# Editing an antibody Fv against the Dialister RelE toxin

The starting design is a 226-residue antibody Fv modelled against the addiction module toxin RelE from Dialister. Nothing here is measured in a lab: the structures are predicted, and each effect is judged from a computed score for the interface.

Target sequence: MYSVVFEKQAIKQLSKISKIGQLQIKKLITKIENAENPRYIGKALTHNLKGFWRYRAGDYRVICEIKDDKCIVVVINIGNRREIYDRV

Starting design: VH: EVKLLESGGGLVKPGGSLKLSCTASGITFSRYGMSWVRQIPEKRLEWVASISRDGNTYYPDSVAGRFTISRDNVRNILYLQMSSLRSEDTALYYCARHKKFDYWGQGTLVTVSS VL: DIVMTQAAFSNPVTLGTSASISCRSTKSIEEKNGFPLLYWYLQKPGQSPQLLIYQTEFRHSGVPNRFSSSGSGTDFTLRISRVEAEDVGVYYCAQREGNRYTFGGGTKLEIK

The two are predicted to dock like this:
Amino acid sequence: MYSVVFEKQAIKQLSKISKIGQLQIKKLITKIENAENPRYIGKALTHNLKGFWRYRAGDYRVICEIKDDKCIVVVINIGNRREIYDRV
Amino acid sequence: EVKLLESGGGLVKPGGSLKLSCTASGITFSRYGMSWVRQIPEKRLEWVASISRDGNTYYPDSVAGRFTISRDNVRNILYLQMSSLRSEDTALYYCARHKKFDYWGQGTLVTVSS
Amino acid sequence: DIVMTQAAFSNPVTLGTSASISCRSTKSIEEKNGFPLLYWYLQKPGQSPQLLIYQTEFRHSGVPNRFSSSGSGTDFTLRISRVEAEDVGVYYCAQREGNRYTFGGGTKLEIK
């Protein structure tokens, strides 16, 4: 199982999201932490975001990097689906 | 397919010692914590030891100082060294994957009796 | 020390109807990500326990959606809709506090 950690900008982004959005993201984080392989519930990104993974929580998207050697998933960005790719 | 198989159970006198083994296959053993959970017939389950993937160990007061959990990440074997055994340690001993116990072995029976 | 309490037997149920199993603790269950670290296991006759629910409301992979659970604080409930013969067995709740675990005494599901 993988541990989920947040970069500083992702912590800030989470704190600005509605309580309903925060709950959706917390449910996603719980599922990621308990997945056999976190890749199974996400989508590999391509082109300029190759090496990153995208997850969905309601209208929000969560961009992560998976570090298998440490068994961690690093949350890099959280945002709505229209804005998330501009910030990565 | 994940498989956990316990062995090393048997009959032992009070005050005696016994070492249990659990072989793991179908997982990357070194990436996961492991636990021992015991079940006394017709009674509740009791957690008795855990070891993190980094080697940190945890025990309840009922077995602390008497039981030692360890692991061999090369051979994919989990161990439980039991010492100063008491009649109340009589149980079926399972190995299970820490933290949510999503995989269990079939158990190995330890009987502590005069 | 935290104590997890379950009734030893459920009220008997008719196949195809719903069952509820209660689990209570002597203190509030530790949370992670806002979800109590409370787990449900089923032990079918002659088998090892199997995970059903983790962190109060999350179904383990492969568990049918007729199993659900909810609760907070000290009171938790497992619900089984449309009970089937294969659901017979003993249901255990367990809590995790840090890296320490406490199991309830188990509740045997009975079919009429």

Numbering runs sequentially along each chain. Binder residues are marked VH or VL, and unmarked residues belong to the target.

VL lies along the target's helical surface from Leu23 to Asn34, meeting it with aromatic, polar and charged side chains from around CDR-L1 and CDR-L2. VH reaches Asn34 and the loop residue Glu36, while VH Arg53 in CDR-H2 hydrogen-bonds to the Lys70 backbone and rests against Cys71. Each variant is made from, and compared with, the best design so far, called the reference.

## 1. VH Y103W + VL Y54W

VH Y103W + VL Y54W is predicted to diminish binding sharply. In the reference, VH Tyr103 of CDR-H3 only grazes Glu36, and the framework residue VL Tyr54 leans against Asn34. With both tryptophans present, the complex cannot be placed reliably. The larger rings may crowd the interface, but neither edit can be blamed individually.

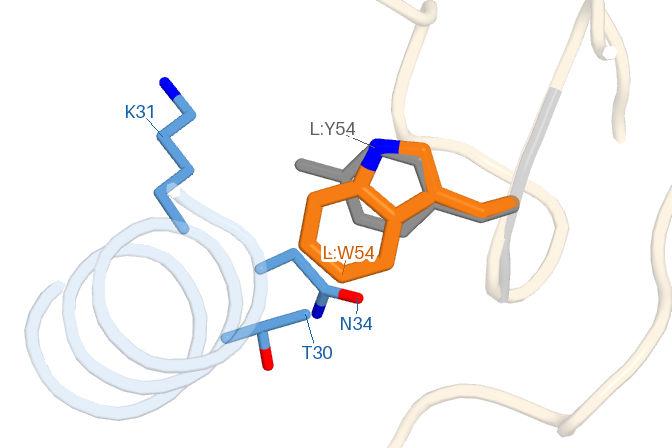
VL Y54W laid onto the reference pose, with the old side chain gray, the new one orange, and target Thr30, Lys31 and Asn34 blue. These views use one predicted model apiece and draw its polar contacts as dashes; the discussion ignores those that don't recur across predictions.

## 2. VH K100Y

With VH K100Y, the modelled interface deteriorates severely. VH Lys100 in CDR-H3 hydrogen-bonds to the backbone of Asn34, whereas the tyrosine variant has no dependable binding geometry. A flexible chain ending in an amine is well suited to reaching a backbone carbonyl, and a stiff ring probably cannot take the same path.

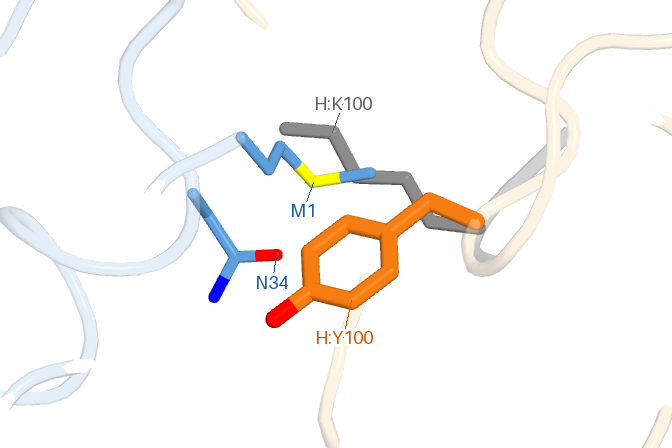
VH K100Y overlaid on the reference pose, near target Met1 and Asn34.

## 3. VH H98N

VH H98N is superior by the score and becomes the reference. The histidine in CDR-H3 makes only marginal contact with Met1, while the asparagine sits properly against it. The smaller side chain may let the loop settle closer to the target's N-terminus.

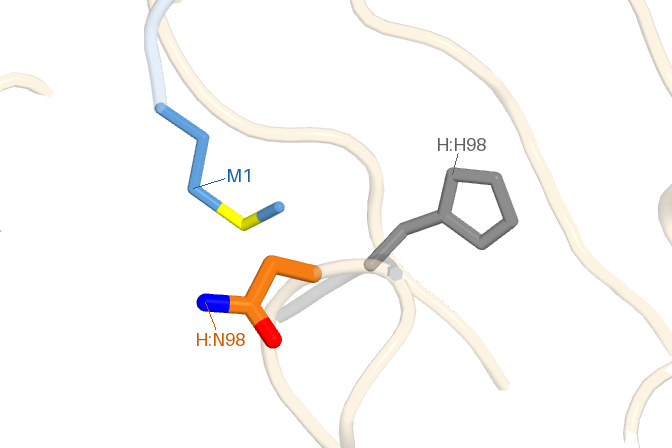
VH H98N beside target Met1.

## 4. VH R31T + VL F35L

Predicted binding is greatly reduced by VH R31T + VL F35L. In CDR-H1, VH Arg31 brushes Met1, Tyr2, Asp68 and Cys71. In CDR-L1, VL Phe35 lies across Leu23, Lys26 and Lys27. No trustworthy complex emerges once both are shortened. Losing the ring's broad contact is a plausible cause, although this pair cannot separate it from losing the arginine.

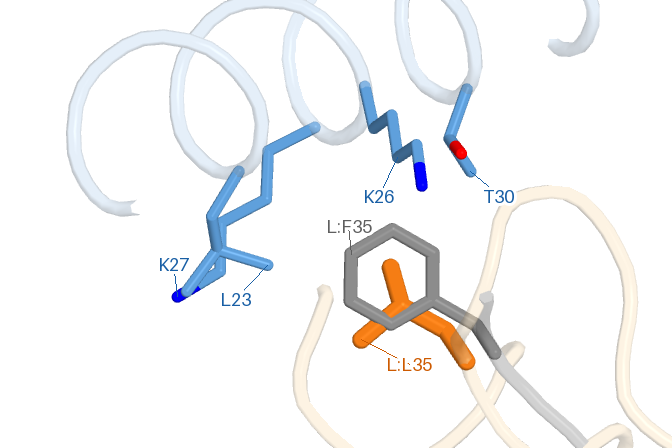
VL F35L with target Leu23, Lys26, Lys27 and Thr30.

## 5. VL N33L + VL E57P

The pair VL N33L + VL E57P is predicted to be very harmful. VL Asn33 in CDR-L1 hydrogen-bonds to Thr30 and Glu33, and VL Glu57 in CDR-L2 forms a salt bridge with Lys27. The variant's placement is too uncertain to read contacts from. Neither new side chain can make those polar bonds, and proline also constrains the backbone, so either edit could be responsible.

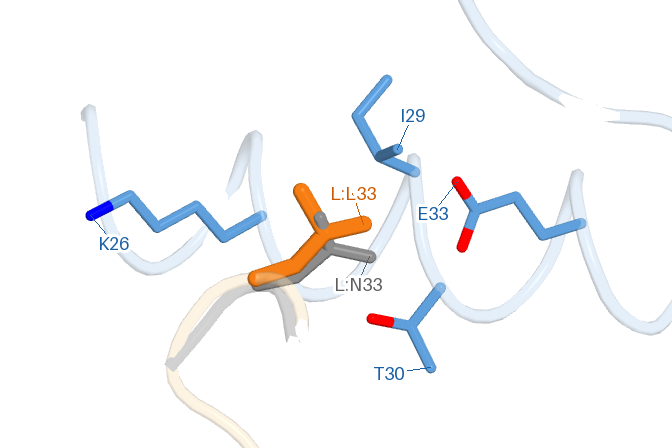
VL N33L superimposed on the reference pose, with target Lys26, Ile29, Thr30 and Glu33.

## 6. VL K32R

VL K32R is predicted to boost binding, and it joins VH H98N in the reference. This CDR-L1 position forms a salt bridge with Glu33 both before and after the edit. The gain may come from a better version of the same interaction, since arginine's flat guanidinium group offers a carboxylate more hydrogen-bonding arrangements than lysine's amine does.

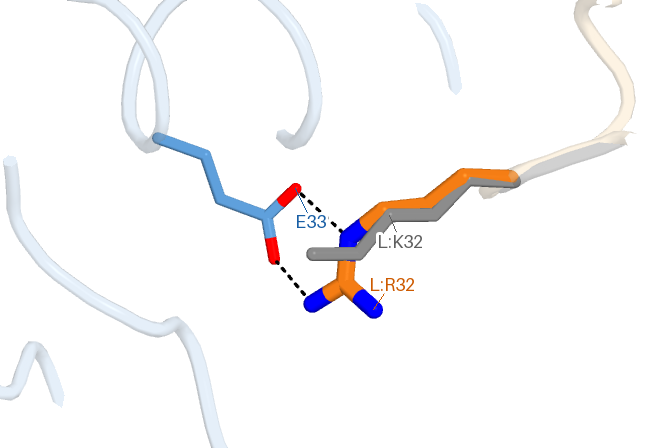
VL K32R opposite target Glu33.

## 7. VL F58Q

VL F58Q is far inferior by the score. VL Phe58 in CDR-L2 covers Lys27, Thr30 and Lys31, and with glutamine there the model finds no convincing arrangement. Although lysines are charged at the tip, their stems are hydrocarbon. Together with the threonine methyl, they probably offer a surface better suited to a nonpolar ring than to an amide.

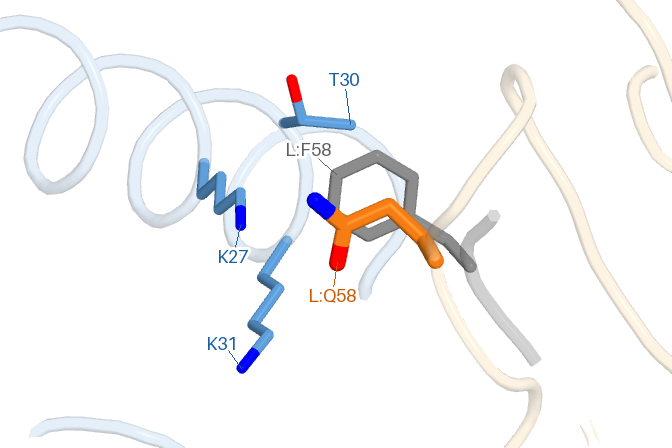
VL F58Q among target Lys27, Thr30 and Lys31.

## 8. VL R32M

After VL R32M, predicted binding drops steeply. Methionine is long and flexible but uncharged, so it cannot keep the salt bridge to Glu33, and the docking becomes unreliable. Since both lysine and arginine support the complex, positive charge looks like the requirement here.

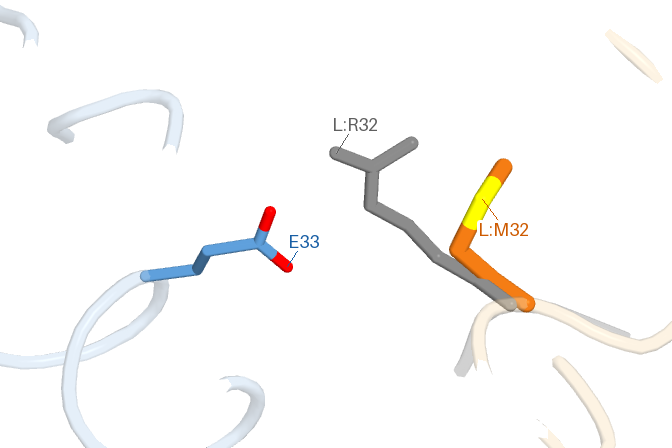
VL R32M placed on the reference pose, next to target Glu33.

## 9. VL F58Y

The edit VL F58Y makes the modelled interface deteriorate badly. Tyrosine adds just a hydroxyl to the ring that covers Lys27, Thr30 and Lys31, yet no well-defined complex remains. Aromaticity alone is apparently insufficient. The hydroxyl may lack room or a bonding partner, and together with the glutamine result this suggests that the site disfavors polar groups.

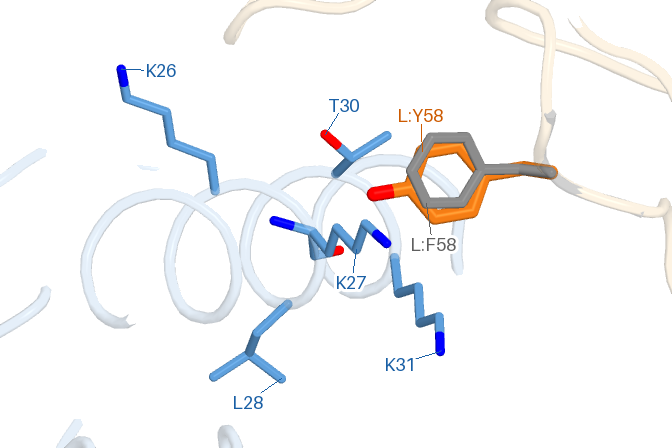
VL F58Y set on the reference pose, with target Lys26, Lys27, Leu28, Thr30 and Lys31.

## 10. VL N99D

VL N99D leaves predicted binding essentially unchanged and is not kept. Neither asparagine nor aspartate at this CDR-L3 position touches the target consistently, so the added negative charge presumably has nothing to pair with.

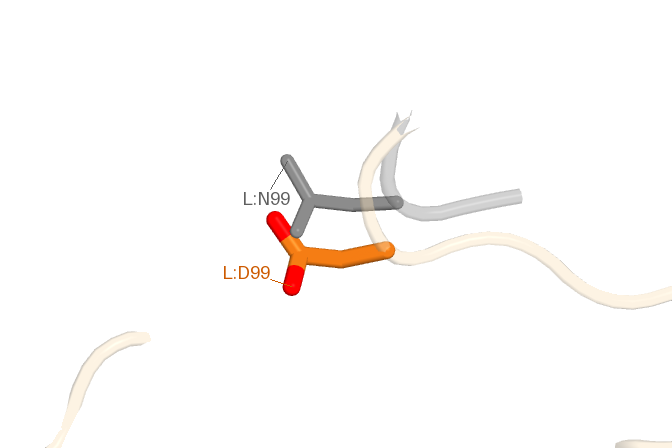
VL N99D, with no target residue close enough to draw.

## 11. VH S52G

VH S52G is predicted to be harmless, with no clear gain, so the reference stands. Although it neighbors VH Arg53 in CDR-H2, the serine has no lasting target contact, and neither does glycine. Its hydroxyl seems dispensable.

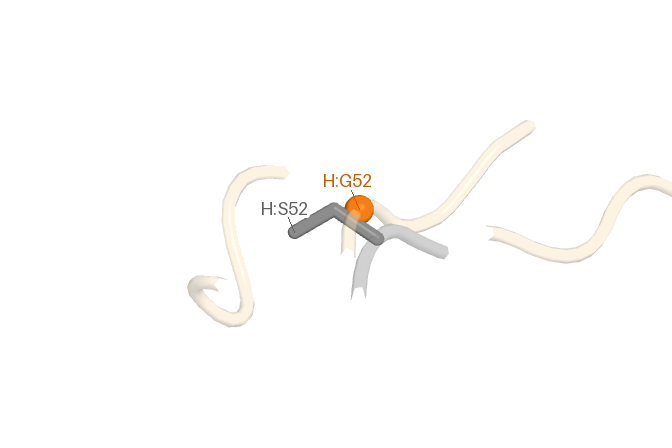
VH S52G, shown without any nearby target residue.

## 12. VL I29V

By the score, VL I29V is about level with the reference and is set aside. This position belongs to CDR-L1 but does not engage the target in either form. Trimming one carbon likely leaves the loop's contact residues in place.

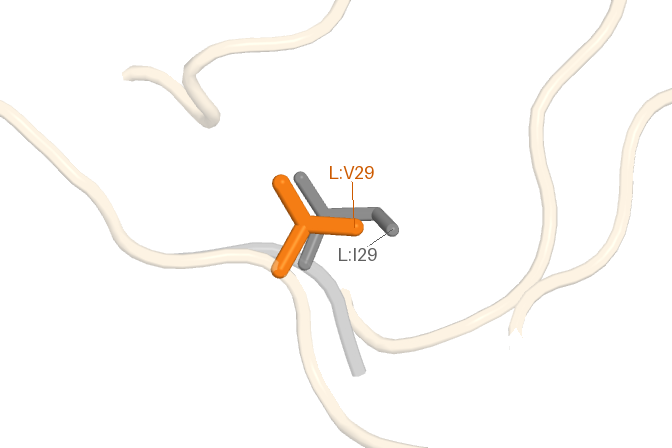
VL I29V, with the target out of drawing range.

## 13. VL F35I

With VL F35I, predicted binding is strongly reduced. Phenylalanine spans Leu23, Lys26 and Lys27, but isoleucine retains only Lys27. The hydrogen bond from VL Gln55 to Asn34 disappears too, hinting at a wider shift along the helix. A hydrophobic side chain is apparently not enough without the ring's breadth. This makes the earlier leucine more suspect, without clearing VH R31T.

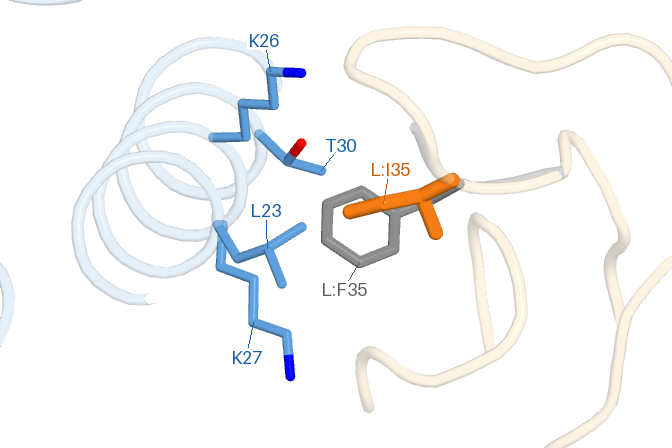
VL F35I facing target Leu23, Lys26, Lys27 and Thr30.

## 14. VH R97W

VH R97W is predicted to be roughly neutral and is not carried forward. In CDR-H3, the arginine's salt bridge to Glu36 gives way to a tryptophan resting against that residue. VH Tyr32 moves its hydrogen bond from the Glu36 side chain to its backbone, VH Tyr103 gains a hydrogen bond to Glu36, and VH Lys99 comes against Met1. These new contacts may compensate for the lost charge pair.

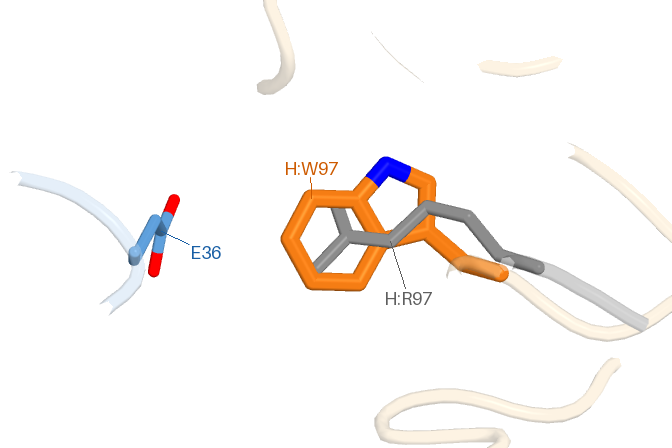
VH R97W alongside target Glu36.

## 15. VL E57D

For VL E57D, the score is inferior. Glutamate forms a salt bridge with Lys27, while aspartate, one methylene shorter, holds no consistent contact. The charge is the same, so reach is the likely problem. A potentially repulsive approach between VH Asp102 and Glu36 also disappears, but any relief is evidently too small to compensate.

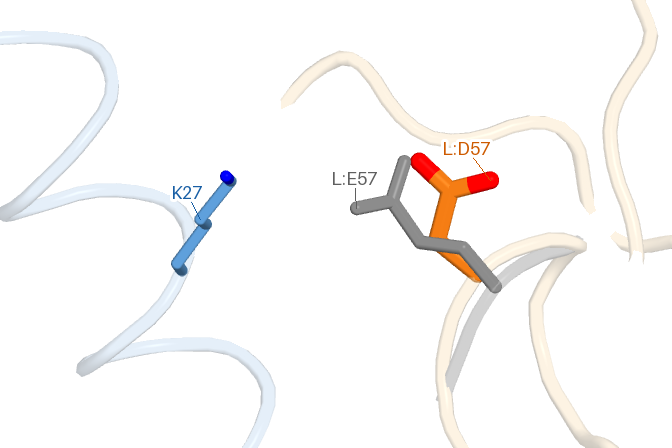
VL E57D and target Lys27.

## 16. VH F101L + VL H60N

Together, VH F101L + VL H60N are predicted to be helpful, and both enter the reference. Neither position, in CDR-H3 and CDR-L2 respectively, has a stable target contact before or after. The visible change is at Met1, which leaves VH Asn98 and now lies against VH Tyr32 and VH Lys99. An indirect adjustment of the loops is plausible, but the contacts do not show which edit matters.

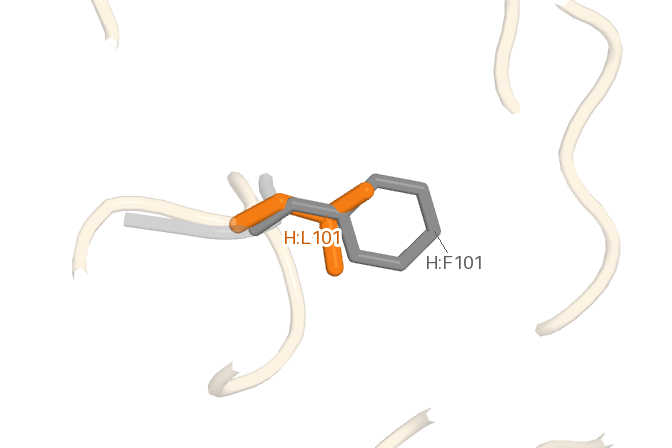
VH F101L, with no target residue near enough to appear.

## 17. VH N56S

Predicted binding is about the same with VH N56S, so the reference keeps its asparagine. Both small polar residues lack a persistent target contact at this CDR-H2 position, which probably explains the indifference.

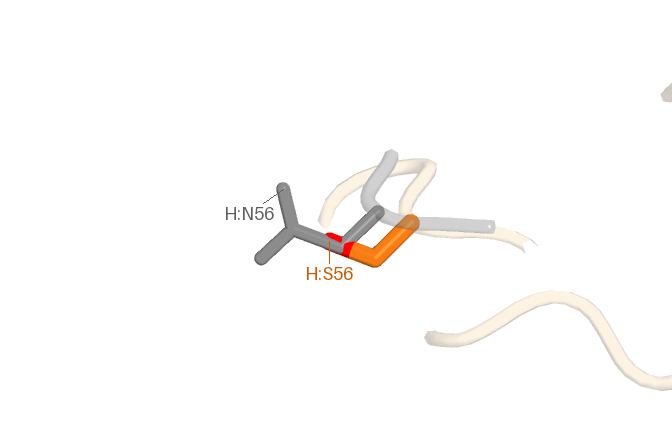
VH N56S, with no target residue in range.

## The resulting design

The best design overall is variant 16, carrying VH H98N + VH F101L + VL K32R + VL H60N. It is far superior to the start by the score, and its interface is predicted with confidence. The original bonds remain, while VH Arg31 now hydrogen-bonds to Tyr2 and sits against Cys71.

Final design: VH: EVKLLESGGGLVKPGGSLKLSCTASGITFSRYGMSWVRQIPEKRLEWVASISRDGNTYYPDSVAGRFTISRDNVRNILYLQMSSLRSEDTALYYCARNKKLDYWGQGTLVTVSS VL: DIVMTQAAFSNPVTLGTSASISCRSTKSIEERNGFPLLYWYLQKPGQSPQLLIYQTEFRNSGVPNRFSSSGSGTDFTLRISRVEAEDVGVYYCAQREGNRYTFGGGTKLEIK

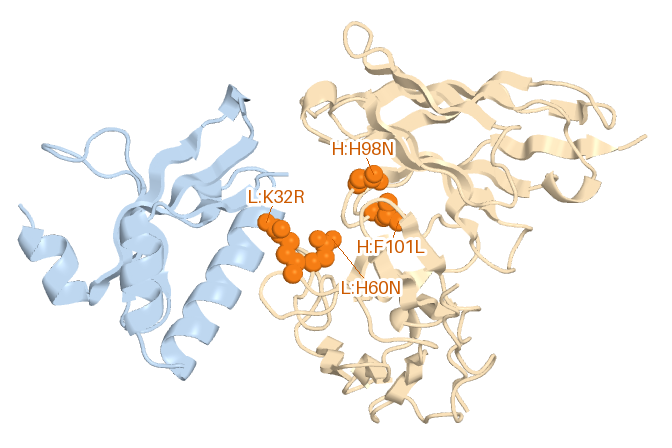
The whole final complex, with the target pale blue, the binder pale orange and the side chains that differ from the start as orange spheres.

## What this target wants from a binder

The predictions favor phenylalanine at VL 35 and VL 58, covering Leu23, Thr30 and the stems of the helix's lysines. Around those rings they favor a positive charge at VL 32 for Glu33, preferably arginine, and glutamate's full reach at VL 57 for Lys27. On VH, they favor lysine at position 100 for the Asn34 backbone. VL Asn33 and VL Tyr54 also look worth preserving, though each is changed only as part of a pair.

The region around Met1 and Glu36 appears more adaptable. Arginine and tryptophan fare similarly at VH 97, asparagine is preferred over histidine at VH 98, and leucine at VH 101 is favored in combination with asparagine at VL 60. Single edits at positions without target contacts make little predicted difference.

The predictions argue against replacing the VL 35 ring with a smaller branched side chain, adding polarity at VL 58, neutralizing VL 32, shortening VL 57 or putting tyrosine at VH 100. Along this helix, even a single added hydroxyl or missing methylene can reduce predicted binding.